# Mutating a nanobody against a DUF3237 family protein

The target was a DUF3237 family protein from Betaproteobacteria, possibly a single domain of it.

Target sequence: MPILGGEVHGNDWTARVLRGGADFQMIVNQSLAELDARYVLETDAGDMIFVQNRAVRTAPPEVMARLIRGEKVDPQLVYFRCTPQFETASKTLSWISEKLFIGTGARHPDKVVMRFFEVM

The site spanned the target's strand segments E7–H9 and K111–E118, its G10–W13 loop and the surface around its W95. The binder was a 126-residue nanobody whose CDR3 ran along those strands, with CDR1 near the loop and CDR2 beside target W95.

Starting nanobody: DVQLVESGGGLVQAGGSLRLSCAASGFTFSTYGMYWGRQAPGKGREWVSGIRYDSRSTAYASSVKGRFTISRDNAKNTLYLQMNNLKPEDTALYYCVKKVDNAIYIGPLTDDDLYWGQGTQVTVSS

Predicted complex (target, then binder):
């Protein structure tokens, strides 16, 4: 699935998701999808951050079918968790490559929203 | 309860300086990134600057970069904004801002994702 853009709101920075990335999805069974998304963020300062985000999404088969059809689904019915990794040449954001993150996601009919939490 | 209390605003001539403070309580300040936002009369809210919880990184809107400096003192639970070389277009109500969690968001922010202080008025005369 191609990635066409998006807003990024860090704790101290903002960015946009550049067009040209992709989310590679493998439907393992009726209740499980594995995801591997790769894309670039451009900060307002012009720094580039490469993201590779591996995720699992699980739900009962009927809920998964609704998601695949593009129907609105209550995020509480879906387990959607990820482990993003970052690479950047940015000096001001070099810390982002030094930390582990875990995240949550929610798939909407027209977008996927993610929240990435630094493991403290 | 999360409380964000701004102070240090006032009336200043163009080219002047002000230092804003935000006293924070009701959460573990030292684990959250913090932001300054502003709202000029008759305009929408604008992000101004942000700072990582450990001060290892900061960011600025292009309109204020080089003139404003964000900082924090985690021992005092206080966020600061040093504003130098002020211009009339900097006139606004300035807010201390916190996200409800400390995540990086991929996707839009909504009003439900943010705590805003009451604001402190900065007026820059020409």

Numbering is sequential along each chain, with no antibody scheme, and residues are the binder's unless marked as the target's. All structures were computed, and each reported effect reflects a model's assessment of the interface rather than a measurement. In each round, a script mutated the best design so far, which also served as the comparison.

## Round 1

R52→K + R56→W + G107→A ranked lower than the starting design. In CDR2, K52 kept the salt bridge to target E118 but no longer touched target D12. W56 still lay against target W95 but, being neutral, gave up the salt bridge to target E98. In CDR3, A107 added contact with target V113. The lost CDR2 interactions may have outweighed that gain.

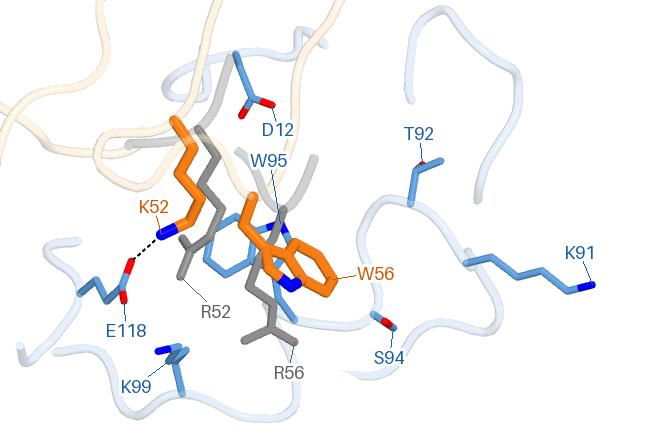
R52→K and R56→W near target D12, W95 and E118, with old side chains gray, new ones orange and target residues blue. Each close-up shows one of several predicted models, with close polar atoms joined by dashes; the discussion ignores those that don't recur across predictions.

## Round 2

Y105→W + G107→Y came out behind in the prediction. Both CDR3 positions kept their backbone hydrogen bonds, to target H9 and E7 respectively, and Y107 reached target V113. Elsewhere, D113 lost its salt bridge to target R115 and K99 stopped packing against target N11. The larger rings may have displaced their neighbors.

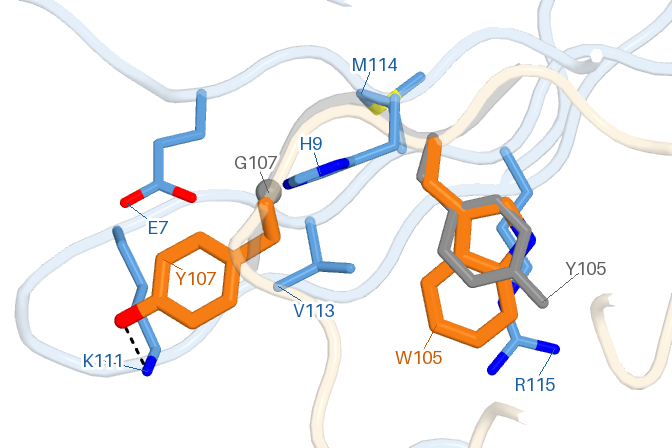
Y105→W and G107→Y with target E7, H9, V113 and R115.

## Round 3

I106→A + P108→Y was far less likely to bind, by the model, which found no reliable pose. I106 had rested against target V8, M114 and F116, a hydrophobic patch that alanine is too short to fill. P108 had only grazed the target. Lost packing is a plausible cause, though the added tyrosine could have contributed.

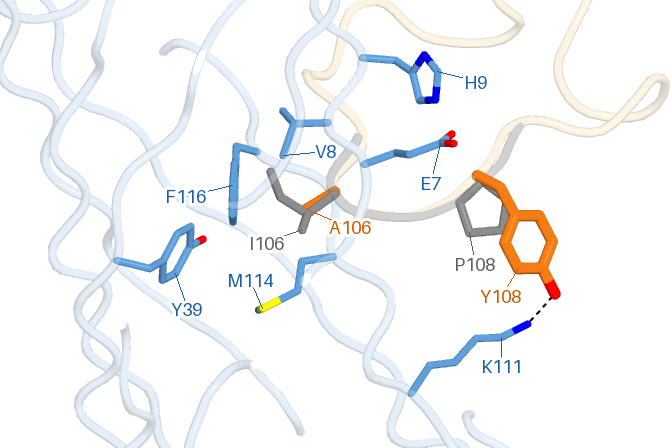
I106→A and P108→Y with target V8, K111, M114 and F116.

## Round 4

A103→G + G107→Y ranked much lower and could not be placed with confidence. The methyl group of A103 had touched target R115 and F117, and glycine removes it while loosening the backbone. Since Y107 had allowed a pose in round 2, suspicion fell more on G103.

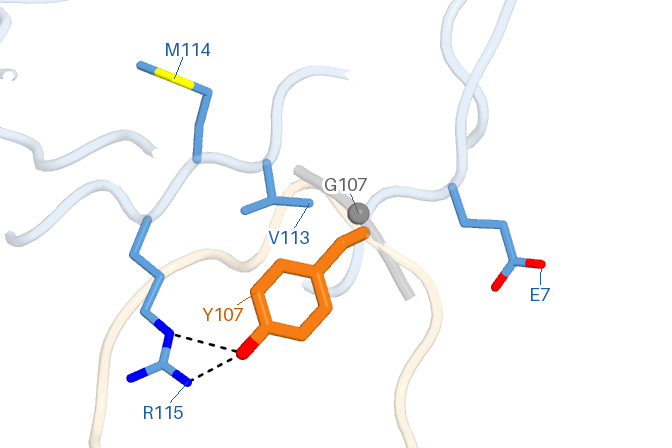
G107→Y beside target E7, V113 and R115.

## Round 5

S57→D + D113→S was predicted to bind much worse. S57 in CDR2 had hydrogen-bonded to target D12 and W95, whereas aspartate put a negative charge beside that same acidic D12. In CDR3, S113 gave up the salt bridge to target R115. Both changes looked electrostatically unfavorable, and R52 and Y53 also lost their bonds to target E118.

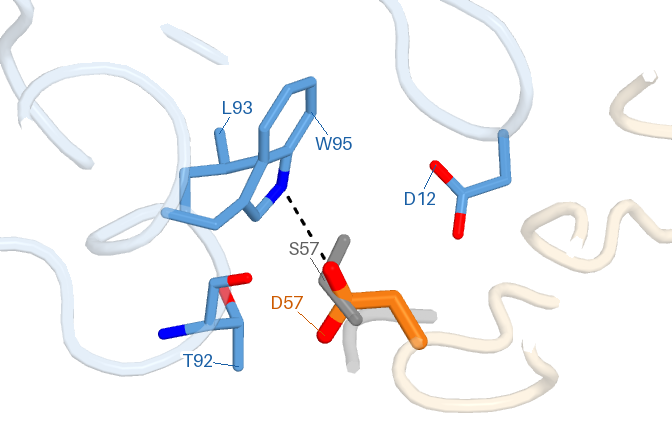
S57→D next to target D12 and W95.

## Round 6

G33→R + Y35→Q + S57→A + Y105→R ranked below the best design so far. In CDR1, R33 gained contact with target N11 and D12, but Q35 lost the tyrosine's hydrogen bonds to the backbone of target G10 and N11. A57 had no hydroxyl to bond with, and R105 brought a positive charge close to target R115. R52 switched its salt bridge from target E118 to target D12. Lost bonds and repulsion could both have mattered.

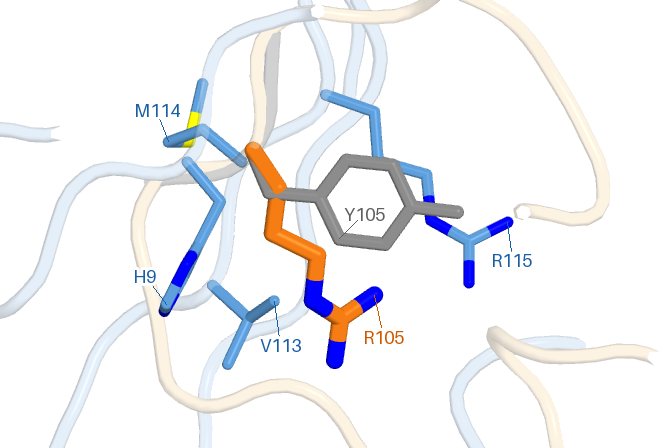
Y105→R alongside target H9 and R115.

## Round 7

With G50→H + R52→Y + R56→H + D101→V, the design came out behind in the prediction. H50 and Y52 both packed against target D12, but replacing the arginines removed the salt bridges to target E118 and E98 and their packing with target W95. V101 touched target F117, as the aspartate had. The new CDR2 rings seemed a poor exchange for the charge pairs.

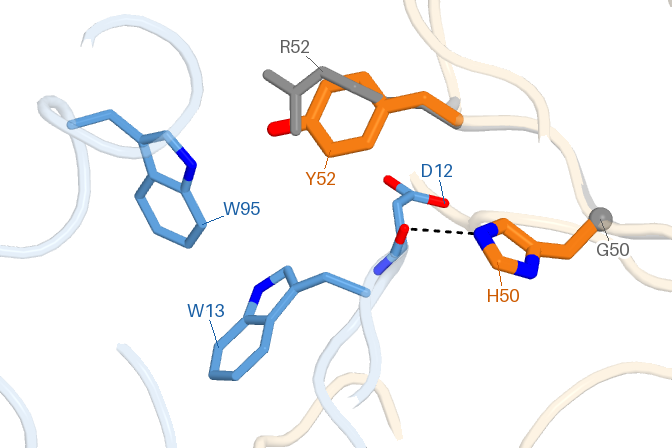
R52→Y and G50→H near target D12, W13 and W95, with the old binder laid onto the new pose.

## Round 8

T31→I + A103→G + Y105→W fell far behind in the prediction, with no dependable pose. T31 in CDR1 had only brushed target M120, and W105 had been compatible with a pose in round 2. G103 was shared with round 4, which strengthened the inference that losing this side chain beside target R115 and F117 was costly.

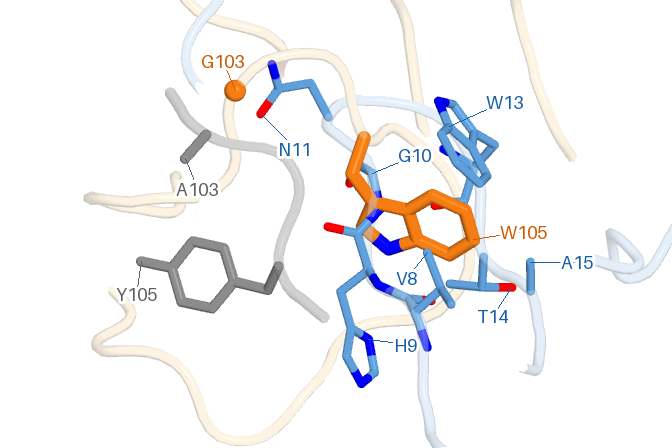
Y105→W and A103→G near target H9, G10 and N11, with the variant laid onto the earlier design's pose.

## Round 9

M34→T + D113→E ranked higher and became the best design so far. Position 34 in CDR1 hardly met target N11 before or after. E113 kept the salt bridge to target R115 with a side chain one carbon longer, which might have eased the geometry. Y35, however, lost its contacts with target G10 and N11, so the contacts did not explain the improvement.

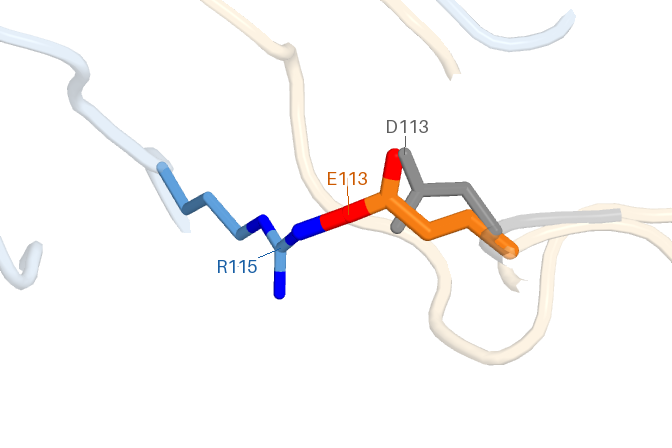
D113→E with target R115.

## Round 10

T31→I + R52→K + Y105→T + L114→Y was predicted to bind better, and all four mutations were carried forward. K52 still lay against target W95 and was no longer close to the like-charged target K99, but it lacked the salt bridge to target E118. T105 kept the backbone bond to target H9 while giving up packing with target R115. Neither I31 nor Y114 held a steady contact.

The interface shifted: Y53 left target E118 and M120, Y35 settled against target D12 and T14, and framework W47 bonded to the backbone of target D12. The smaller side chains at 52 and 105 may have allowed this fit.

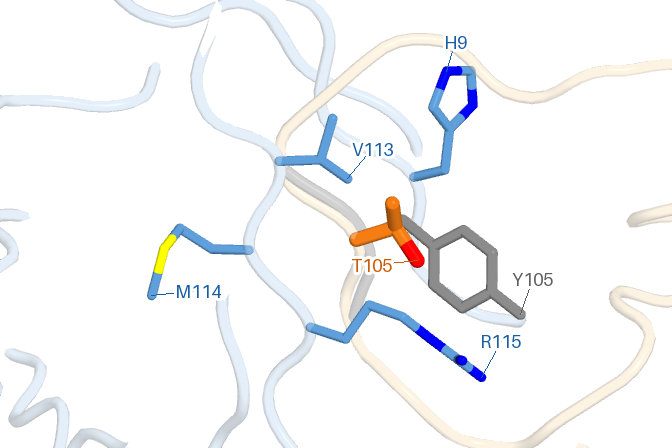
Y105→T beside target H9 and R115.

## Round 11

K52→Q + A103→V + T105→V + G107→L ranked far lower, and the model could not settle on a pose. Q52 removed a charge near target W95, and V105 removed a hydroxyl near target H9. V103 and L107 added branched bulk beside target F117 and E7, respectively. Crowding along CDR3 was possible, but no mutation could be singled out.

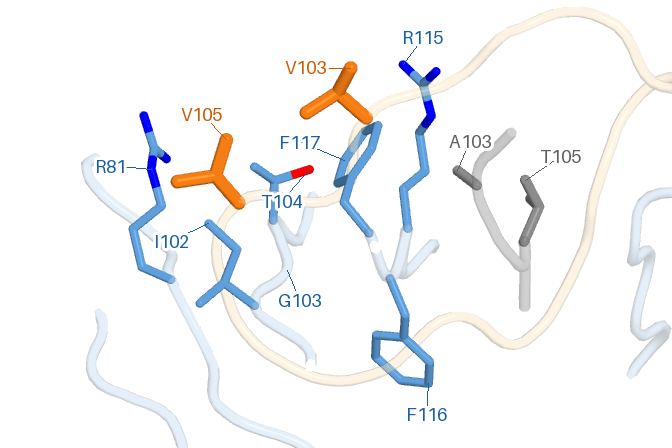
T105→V and A103→V near target R115, F116 and F117, with the variant laid onto the earlier design's pose.

## Round 12

The model judged G33→A + Y35→W + A103→I + L109→N much less likely to bind and gave no trustworthy complex. A33 and W35 enlarged CDR1 where it faced the target's loop, and polar N109 replaced a leucine that had packed against target H9. Like valine in round 11, I103 branches right next to the backbone, which may fit poorly against target F117.

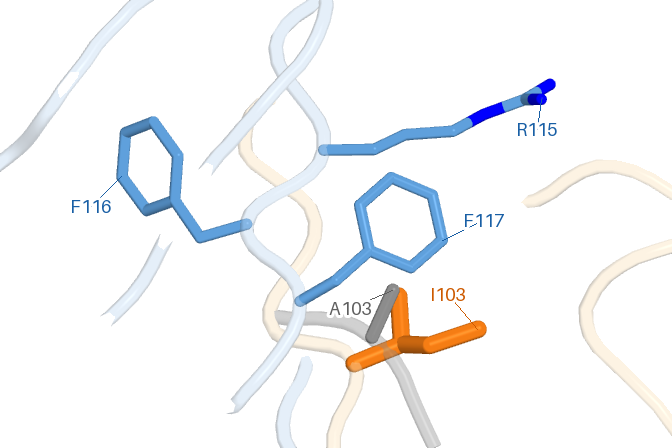
A103→I with target R115, F116 and F117.

## Round 13

K52→R + T105→Y, which reversed half of round 10, was predicted to bind worse. R52 regained its salt bridge to target E118, along with its closeness to target K99, and Y105 packed against target H9 and R115. Y53 returned to target E118 and M120, while Y35 and W47 lost their round 10 contacts. This supported K52 and T105 as a pair, without separating their contributions.

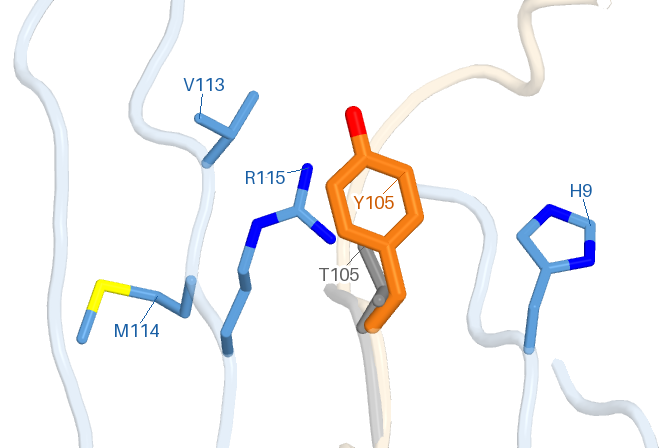
T105→Y alongside target H9 and R115.

## Round 14

K99→G + P108→N came out far behind, with no convincing predicted pose. K99 had packed against target H9, and P108 against target K111. Glycine removes the first contact, and both mutations give the CDR3 backbone more freedom, so the loop may have lost its shape.

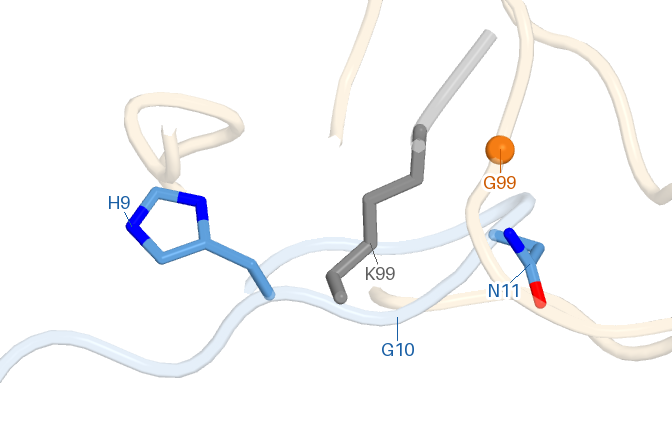
K99→G near target H9, G10 and N11, with the variant laid onto the earlier design's pose.

## Round 15

A103→R + L109→Y ranked about level with the best design so far and was not kept. R103 packed against target R115 and F117, so a long side chain could fit here, but it set like charges together, and D101 lost its salt bridge to target R115. Y109 kept the packing with target H9 and added hydrogen bonds through its backbone to target E7 and H9. Gains and losses may have canceled.

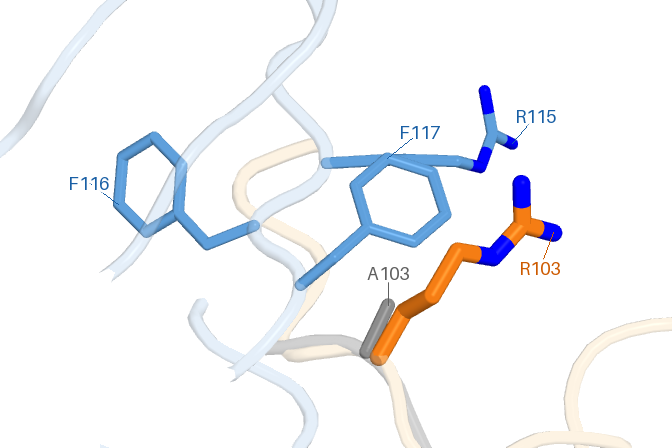
A103→R against target R115 and F117.

## Round 16

G33→A + G50→M + T58→I + G107→W was predicted to bind far worse, and its placement was uncertain. G33 and G50 had skimmed target D12, T58 had skimmed target T92, and G107 had bonded to the backbone of target E7. Three glycines gained side chains at once, possibly where there was little room.

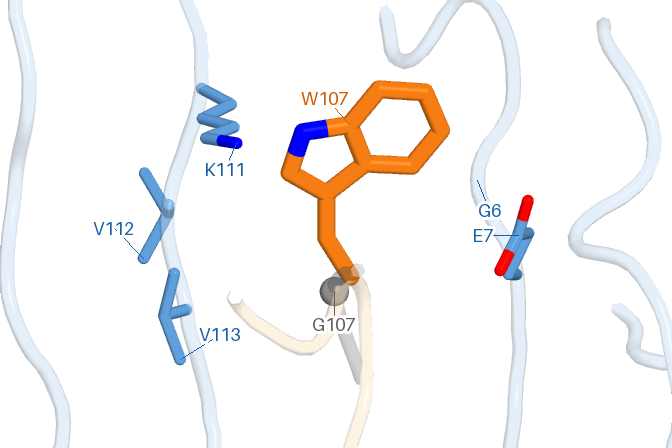
G107→W near target E7, K111 and V113.

## Round 17

T34→Y + S57→T + T58→Q + A59→L ranked much lower, without a credible pose. Only S57 had made a clear interaction, a hydrogen bond to the backbone of target T92, while the other three had barely reached the target. All four replacements were larger and might have crowded CDR1 and CDR2, but the old contacts did not identify a cause.

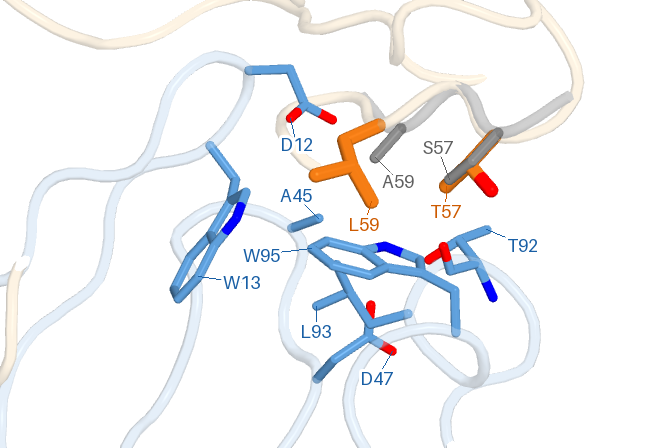
A59→L and S57→T near target D12, W13, T92 and W95, with the variant laid onto the earlier design's pose.

## Round 18

Y35→K + A59→V + P108→N came out ahead in the prediction and was kept. The tyrosine had lain against target D12 and T14. K35 instead bonded to the backbone of target G10 and packed along target N11, D12 and W13, plausibly suiting a loop with an acidic residue and backbone carbonyls. V59 gained hydrophobic contact with target W13, and N108 bonded through its backbone to target K111.

K52 also formed a salt bridge with target E118, while W47 lost its contacts with target D12, W13 and D44. No single mutation could be credited, but the presence of N108 here made K99→G the likelier problem in round 14.

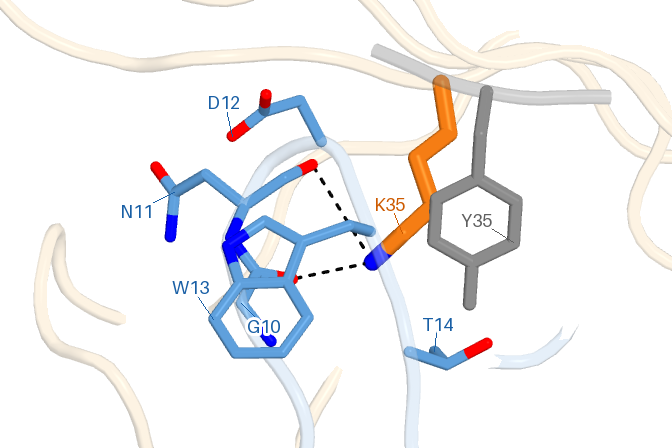
Y35→K with target G10, N11, D12 and W13.

## The resulting design

The overall best came from round 18 and carried T31→I + M34→T + Y35→K + R52→K + A59→V + Y105→T + P108→N + D113→E + L114→Y. It ranked far higher than the start, with a confidently predicted interface.

Final nanobody: DVQLVESGGGLVQAGGSLRLSCAASGFTFSIYGTKWGRQAPGKGREWVSGIKYDSRSTVYASSVKGRFTISRDNAKNTLYLQMNNLKPEDTALYYCVKKVDNAITIGNLTDDEYYWGQGTQVTVSS

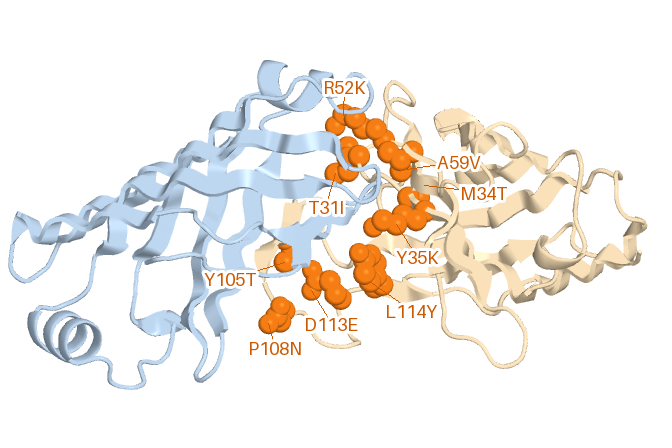
The whole final complex, with the target pale blue, the binder pale orange and side chains that differ from the start as orange spheres.

## What this target wants from a binder

The predictions favored a CDR3 that paired with the target's strands, with backbone bonds from positions 104, 105, 106 and 107 to target F116, H9, M114 and E7, respectively. Hydrophobic side chains supported this pairing: I104 against target W13 and F101, and I106 against target V8, Y39 and F116. The best design had small A103, T105 and G107 between and beside them, acidic D101 and E113 at target R115, and K99, L109 and Y114 around target H9.

Outside CDR3, the model favored K35 along the target's loop, V59 against target W13, K52 and Y53 at target E118, and the small hydroxyl-bearing S57 near target T92.

The predictions argued against glycine or β-branched residues at 103, shortening I106 or K99, and adding side chains at G33, G50 or G107. They also discouraged an acid at 57 beside target D12 and a positive charge at 105 beside target R115. Because every round combined mutations, these preferences remain inferences about individual positions.